Mutating a nanobody against COG1872

The starting design is a 117-residue nanobody that sits against the strands and N-terminal loops of its target, COG1872 from a hydrothermal vent metagenome. All structures and binding effects described here are computed, and none has been measured.

Target sequence: MQREKSSHSDSPTKNYLSPAPDKAGIYLKVILQPGASKEMIVGPYQGSLKVKVNSRPVEGAANKNLVALISKSMHVAKSSIVIKQGKTSRSKVLLIKGITMNEADKYIDAVIAKSNR

Starting design: QVQLVESGGGLVQAGDSLRLSCAASGRTFGLSELGWFRQAPGKERERVASIDVNDGKTDYADSVKGRFTISRDNAKRTLYLQMNTLKPEDTAVYYCAADFFFRGRYWGQGTQVTVSS

Structure prediction before any mutation:
Amino acid sequence: MQREKSSHSDSPTKNYLSPAPDKAGIYLKVILQPGASKEMIVGPYQGSLKVKVNSRPVEGAANKNLVALISKSMHVAKSSIVIKQGKTSRSKVLLIKGITMNEADKYIDAVIAKSNR
Amino acid sequence: QVQLVESGGGLVQAGDSLRLSCAASGRTFGLSELGWFRQAPGKERERVASIDVNDGKTDYADSVKGRFTISRDNAKRTLYLQMNTLKPEDTAVYYCAADFFFRGRYWGQGTQVTVSS
């Protein structure tokens, strides 16, 4: 078995980000904490980005709130965000179109820094 | 830690059909896409067909559309490539590939397909 030398993360800084093929965007791995009083991106947690949402767990409302929060945080349209995996799970993989790895990395750092104030 | 083993290659005549198989073993969580690639002597490896693991959407190279069909059997953990109306230009080593959201791409060792005129 040969493993291709990675072109997906030439300088990886975050385990929860990877480039999607053919410059389609990026993959973002998240873990939801539902039932929070405030919706926010918290920070890295066990290889995922932890996100608090103000909804009941594992329901369609949680997904809608997640997409809205990521859209705002990454400066992309909600329609550019697709839940690729984990629609009914707290652990999810998102495809975010129209954004580069460098942009996503920068925006996430800024949002986490803001949350820690 | 995924292993991919191709089989079903061989020598056939133009106009013949051939079915390739790729047996997958090992850890497959986080699998995003499966595909077939080929490499003819002196040429770069090229994508032939792919299938999205989550929605089943397929994609084909223009040179094989209408002749080749990718499919999978999840119970057997096997990926197939049905190749109909084979041409000498289809002669290549065919490789199975597994793309993961965050683990990169894994390759099989390849199986030779030779189409004589």

Numbering is sequential along each chain, with no antibody scheme applied. In the binder's CDR3, Phe101 and Phe102 lie against the target's strands, while Arg103 and Tyr106 meet target Arg3. In CDR2, Asp52 forms a salt bridge with target Lys84, and Asn54 hydrogen bonds to target Gln85. From the framework, Arg47 pairs with target Asp22, and Trp107 contacts target Glu4. Each trial mutates the parent sequence, meaning the best binder design so far.

What happens on changing Phe102 to Gln? The variant is predicted to bind worse. The ring lies against target Tyr16, Leu17, Ser18, Tyr27, Lys29 and Val93, whereas the glutamine variant cannot be placed reliably. A polar amide is probably a poor substitute on this partly hydrophobic surface.

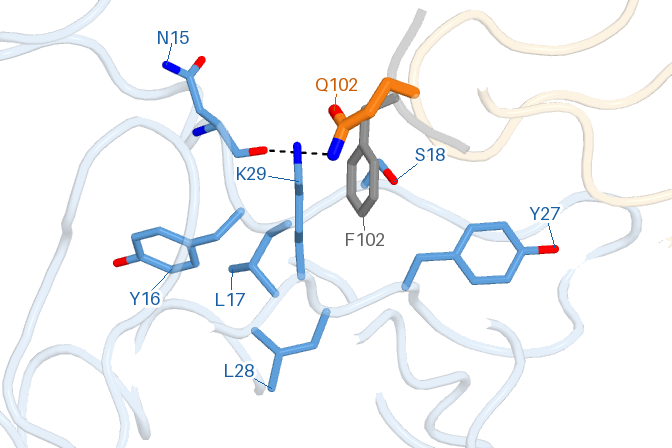
Phe102 to Gln is shown with the old side chain gray, the new one orange, and target residues including Tyr16, Leu17 and Tyr27 blue. Each close-up shows one of several predicted models, with close polar atoms joined by dashes; the text goes by what most predictions agree on, which may be fewer bonds.

How does Arg103 to Gln fare next door? Predicted binding is about the same, so the parent sequence stays. A backbone hydrogen bond to target Arg3 gives way to a glancing contact with target Lys29, against which binder Phe29 now rests. The loss and gain may offset each other.

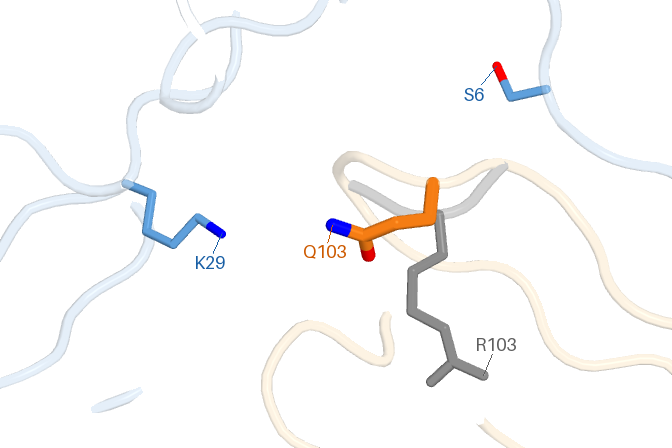
Arg103 to Gln is shown with target Ser6 and Lys29.

What does Asn54 to Phe do in CDR2? It is disfavored by the calculation. Phenylalanine's side chain cannot reproduce the hydrogen bond to target Gln85, and the binder's placement becomes uncertain. The ring may also be too bulky for this polar spot.

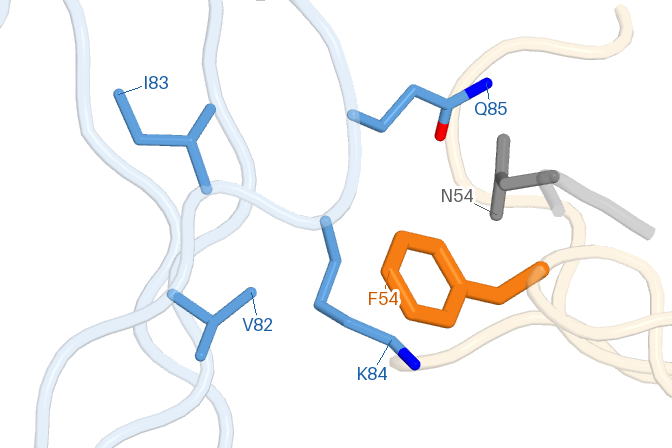
Asn54 to Phe appears beside target Val82, Ile83, Lys84 and Gln85.

What follows from Arg103 to Gly? This variant is predicted to bind better and becomes the parent sequence. Glycine only grazes target Arg3, without the backbone hydrogen bond, and binder Asp52 loses its salt bridge, but binder Phe29 gains contact with target Lys29 and Lys92. Glycine's flexibility or small size may let CDR3 settle more comfortably. Removing the positive charge seems insufficient as an explanation, since glutamine does that too.

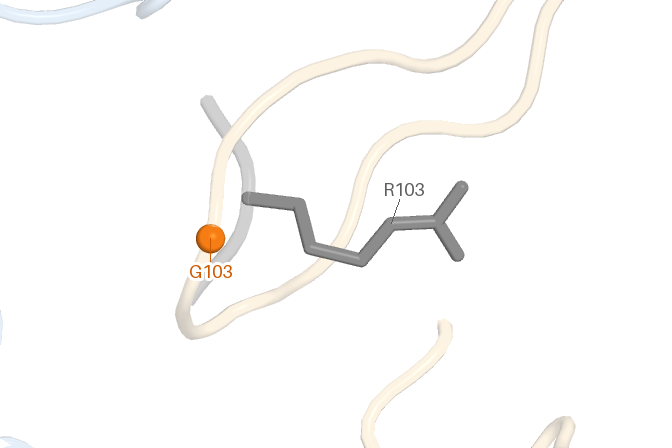
Arg103 to Gly is shown with no target residue near enough to draw.

With Gly103 in place, what is the effect of Phe101 to Val? The result is a far poorer predicted binder. Phe101 makes a backbone hydrogen bond to target Ser18 and nestles among target Tyr27, Lys84, Gln85 and Val93. Valine gives no dependable model of the complex. Although hydrophobic, it is probably too short to span that site.

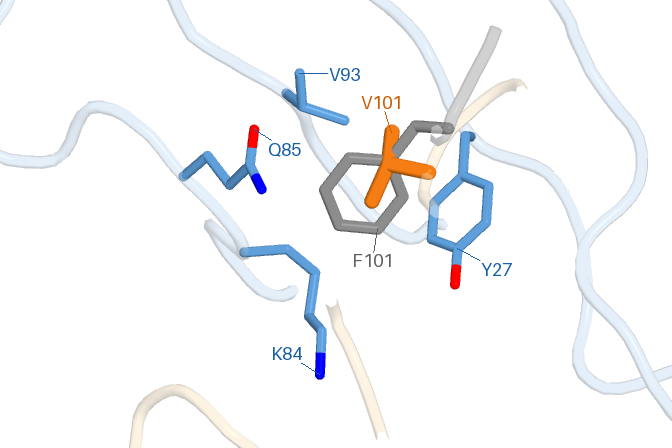
Phe101 to Val is shown among target Tyr27, Lys84, Gln85 and Val93.

What if Asn54 to Thr, Phe101 to Gln and Tyr106 to Leu come together? The combination scores far below the parent sequence. It alters the hydrogen-bond partner of target Gln85, the ring beside target Tyr27 and the ring against target Met1 and Arg3, leaving the binding arrangement unresolved. Losing Phe101 is a plausible cause, but this trial cannot separate the three.

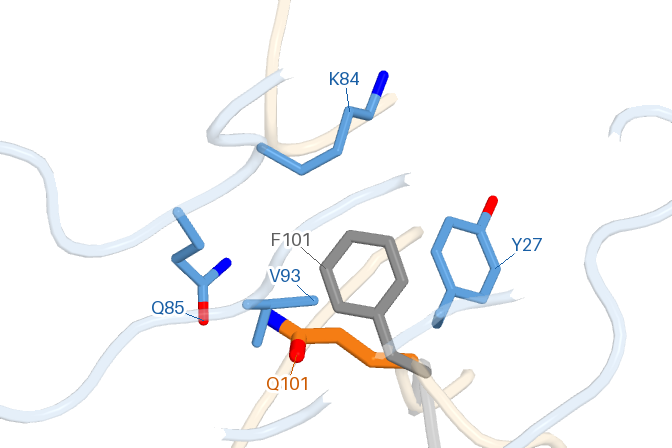
Phe101 to Gln is overlaid on the earlier pose, near target Tyr27, Lys84, Gln85 and Val93.

How does Tyr106 to Lys compare with the parent sequence? It scores about level and is not kept. Tyrosine leans on target Met1 and Arg3, while lysine finds no lasting partner, and binder Phe29 loses contact with target Gln85. These contacts apparently contribute little.

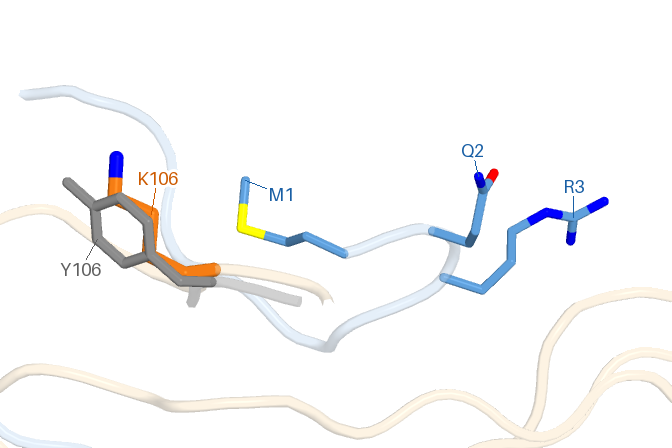
Tyr106 to Lys is shown with target Met1, Gln2 and Arg3.

And Tyr106 to Trp? The calculation has no real preference, so tyrosine stays. Tryptophan keeps the contact with target Arg3 but not Met1. The end of the target chain may be too mobile to reward a larger ring.

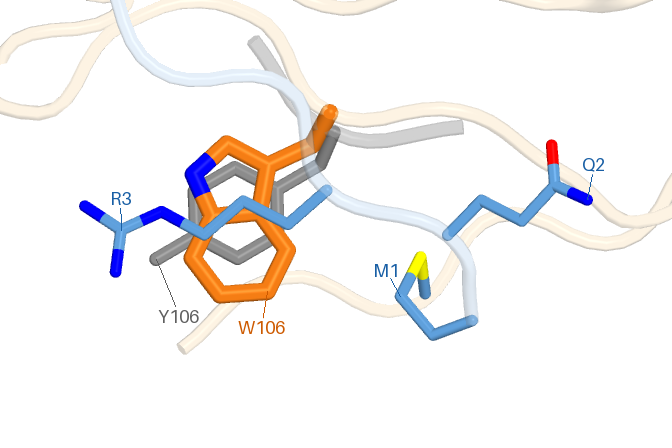
Tyr106 to Trp appears beside target Met1, Gln2 and Arg3.

What comes of Phe102 to Ser? It is predicted to impair binding severely. In this parent sequence the ring touches target Leu28 as well as its original neighbors, and with serine no convincing fit emerges. A small hydroxyl side chain would presumably leave most of that patch uncovered.

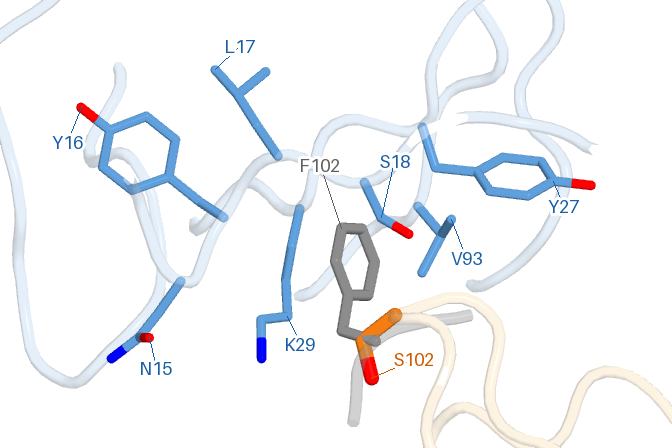
Phe102 to Ser is laid onto the earlier pose, with target residues including Tyr16, Leu17, Tyr27 and Val93.

How does the calculation treat Phe101 to Leu? It strongly disfavors the mutation and cannot position the variant with confidence. Leucine is longer than valine and also nonpolar, but it lacks a flat aromatic face. The site between target Tyr27, Lys84, Gln85 and Val93 seems to select for shape as well as hydrophobicity.

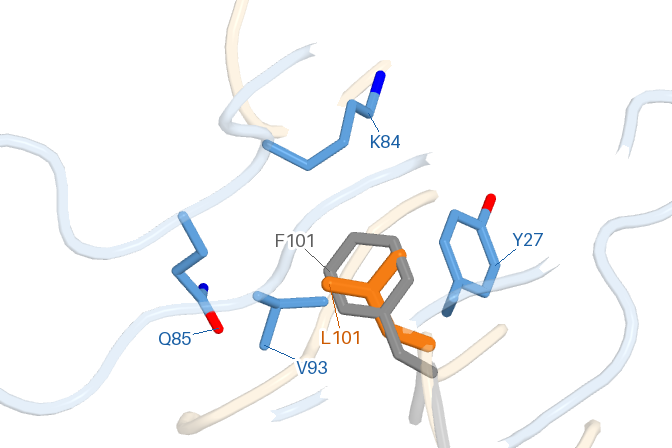
Phe101 to Leu is shown among target Tyr27, Lys84, Gln85 and Val93.

What about Leu31 to Asp in CDR1, together with Phe101 to Asn and Gly103 to Ser? This variant is predicted to bind far worse. Beforehand, Leu31 makes a backbone hydrogen bond to target Gln85, Phe101 fills its usual site, and Gly103 brushes target Arg3. No trustworthy contacts can be assigned afterward. Making two hydrophobic residues polar could be costly, though no mutation is isolated here.

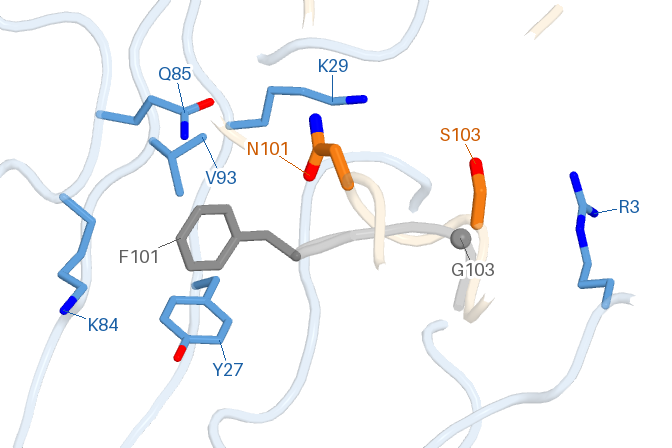
Phe101 to Asn and Gly103 to Ser are overlaid on the earlier pose, with target residues including Arg3, Tyr27 and Gln85.

Where does Gly103 to Met leave the design? It scores below the parent sequence. Methionine only skims target Arg3 and Lys5, adding little to glycine's faint contact with Arg3. It probably gives up glycine's backbone freedom without finding a pocket in return.

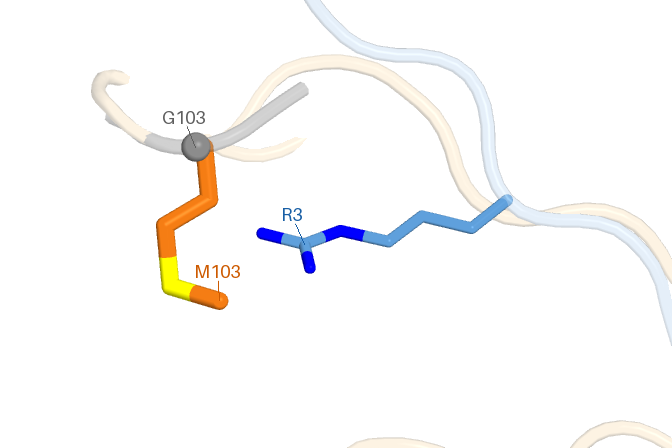
Gly103 to Met is shown with target Arg3.

Further along CDR3, what does Arg105 to Trp do? It makes a much poorer predicted binder, with no reliable placement. Arg105 hydrogen bonds to target Glu4, backbone to backbone. Tryptophan could in principle do the same, so that contact does not explain the result. Added bulk or the loss of positive charge near the glutamate might.

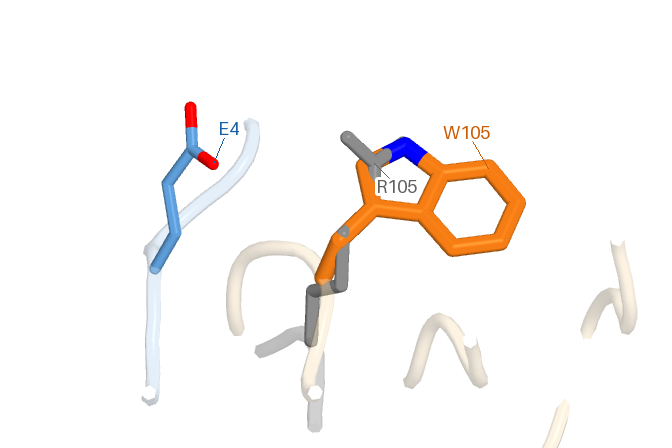
Arg105 to Trp is laid onto the earlier pose beside target Glu4.

What is the outcome of Phe102 to Trp? Predicted binding is far worse. The broad contact around target Leu17, Tyr27 and Val93 gives way to an uncertain complex. Tryptophan is aromatic too, so its larger ring system may simply not fit where phenylalanine does.

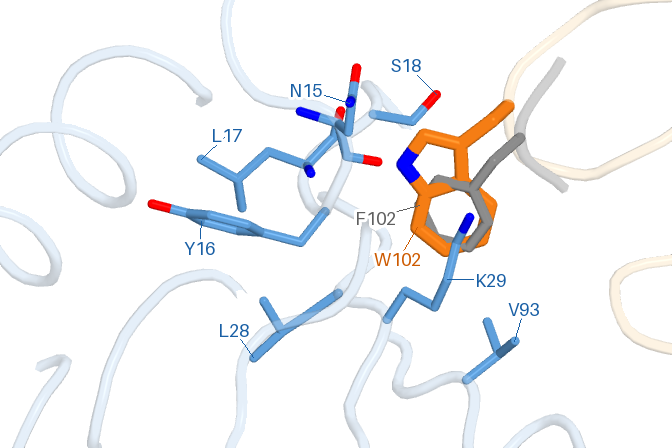
Phe102 to Trp appears with target residues including Tyr16, Leu17, Lys29 and Val93.

How do Phe29 to Asn, Leu31 to Thr and Phe101 to Trp fare together? They are heavily disfavored by the calculation. In the parent sequence, Phe29 rests against target Lys29, Gln85, Ser91, Lys92 and Val93, and binder Leu31 and Phe101 also engage that Gln85. The variant has no well-defined position. Crowding by tryptophan is possible, but either CDR1 mutation could contribute.

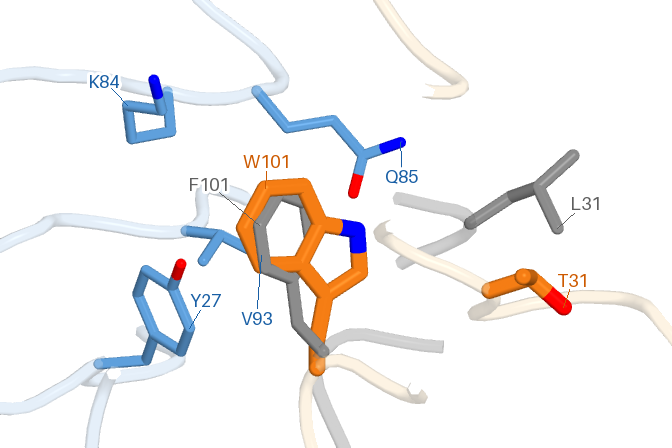
Phe101 to Trp and Leu31 to Thr are shown with target Tyr27, Lys84, Gln85 and Val93.

How do Phe29 to Asp, Ser32 to Ala and Asn54 to Ser fare together? They are predicted to improve binding, and all three enter the parent sequence. Asp29 gives up the ring's contacts, while Ala32 lightly touches target Tyr27, where serine had no steady partner. Position 54 switches its hydrogen bond from target Gln85 to Lys84 and also lies against that lysine, which regains its salt bridge with binder Asp52. Binder Gly30 and Leu31 lose their backbone hydrogen bonds to target Gln85. Closer engagement of the lysine may outweigh the losses, but no single mutation can be credited.

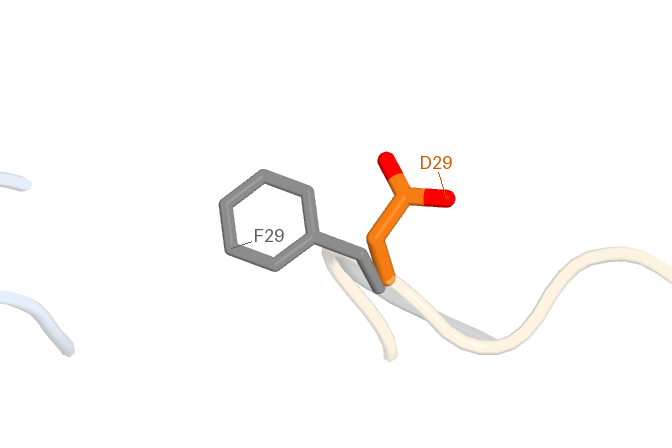
Phe29 to Asp is shown with the old binder laid onto the new pose and no target residue close enough to draw.

What does Ser54 to Thr change? Predicted binding hardly moves, and serine is retained. Threonine still contacts target Lys84 but loses the hydrogen bond. Elsewhere, binder Arg47 gains a salt bridge to target Asp22, binder Asp99 meets target Pro21, and binder Trp107 hydrogen bonds to target Glu4, which may compensate.

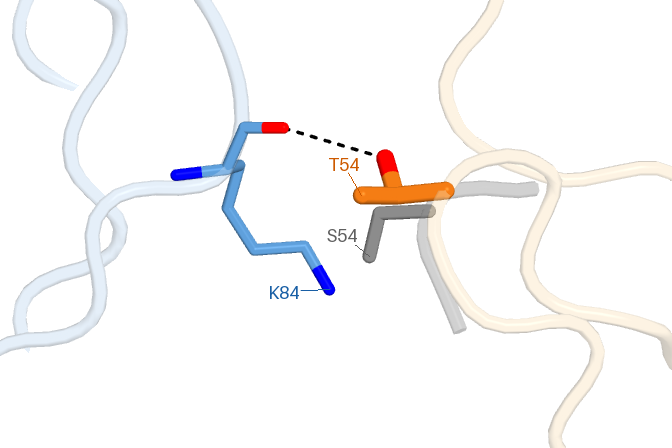
Ser54 to Thr is shown beside target Lys84.

What results from combining Phe101 to Tyr, Phe102 to Leu and Arg105 to Val? The variant scores far below the parent sequence, and its placement is unclear. Both rings on the target's strands change, along with an arginine that here only grazes target Glu4 and Pro21. Disturbed ring packing is a likely cause, although none of these substitutions is tested alone.

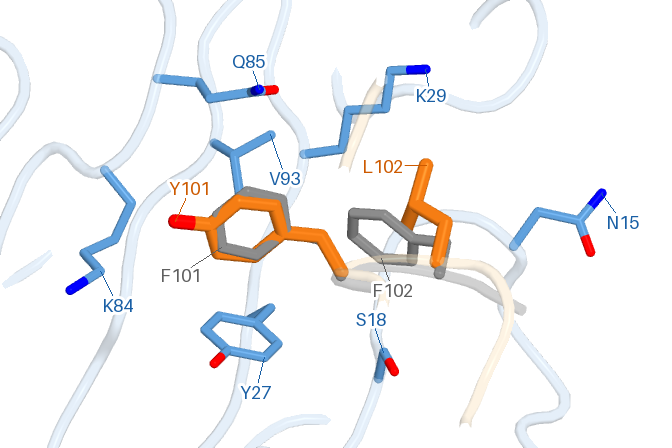
Phe102 to Leu and Phe101 to Tyr are overlaid on the earlier pose, with target residues including Ser18, Tyr27, Lys84 and Val93.

What does Glu33 to Ile do in CDR1? It gives a better predicted binder and is carried forward. Glutamate has no persistent target contact, whereas isoleucine rests against target Pro21. A branched hydrocarbon probably suits proline's nonpolar ring better than a carboxylate, which is costly to remove from water.

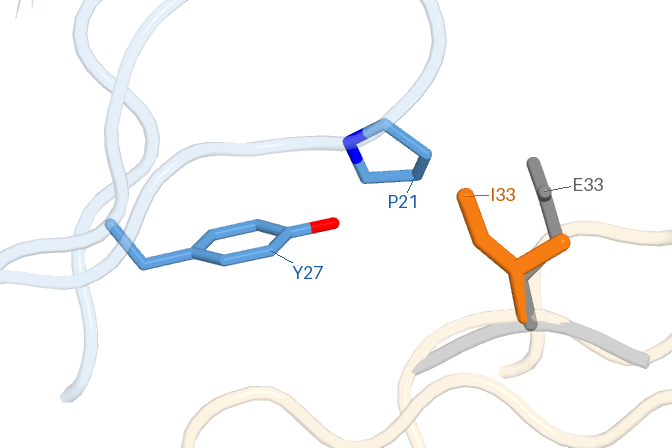
Glu33 to Ile is shown with target Pro21 and Tyr27.

The best design overall combines Phe29 to Asp, Ser32 to Ala, Glu33 to Ile, Asn54 to Ser and Arg103 to Gly. It is predicted to bind far better than the starting design, with moderate confidence in the modelled interface.

Final design: QVQLVESGGGLVQAGDSLRLSCAASGRTDGLAILGWFRQAPGKERERVASIDVSDGKTDYADSVKGRFTISRDNAKRTLYLQMNTLKPEDTAVYYCAADFFFGGRYWGQGTQVTVSS

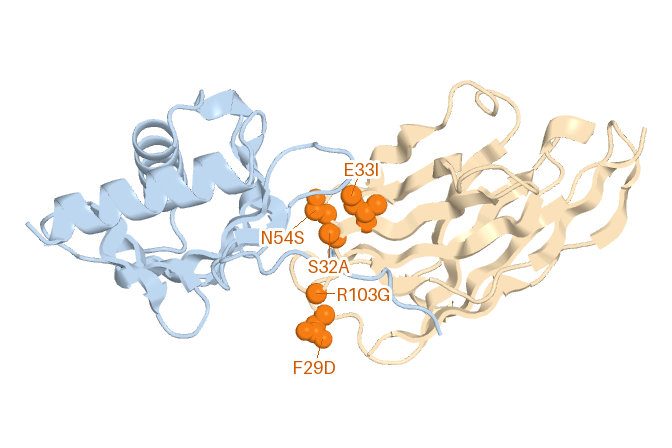
The whole final complex is shown with the target pale blue, the binder pale orange, and side chains that differ from the start as orange spheres.

Against this target, the predictions favor phenylalanines at binder positions 101 and 102, covering the strands around target Tyr27 and Val93. Around that core they favor glycine at 103, hydrophobic isoleucine at 33 against target Pro21, and a small polar residue at 54 joining binder Asp52 at target Lys84. Binder Ala32 contacts target Tyr27 in the final model, though its separate value is untested. Binder Arg105 and Trp107 make backbone hydrogen bonds to target Glu4 and Gln2, respectively, while position 106 tolerates lysine or tryptophan and position 29 can do without its ring. The predictions argue against replacing either central phenylalanine, whether with something smaller, more polar or larger, and against phenylalanine at 54, a long side chain at 103 or tryptophan at 105.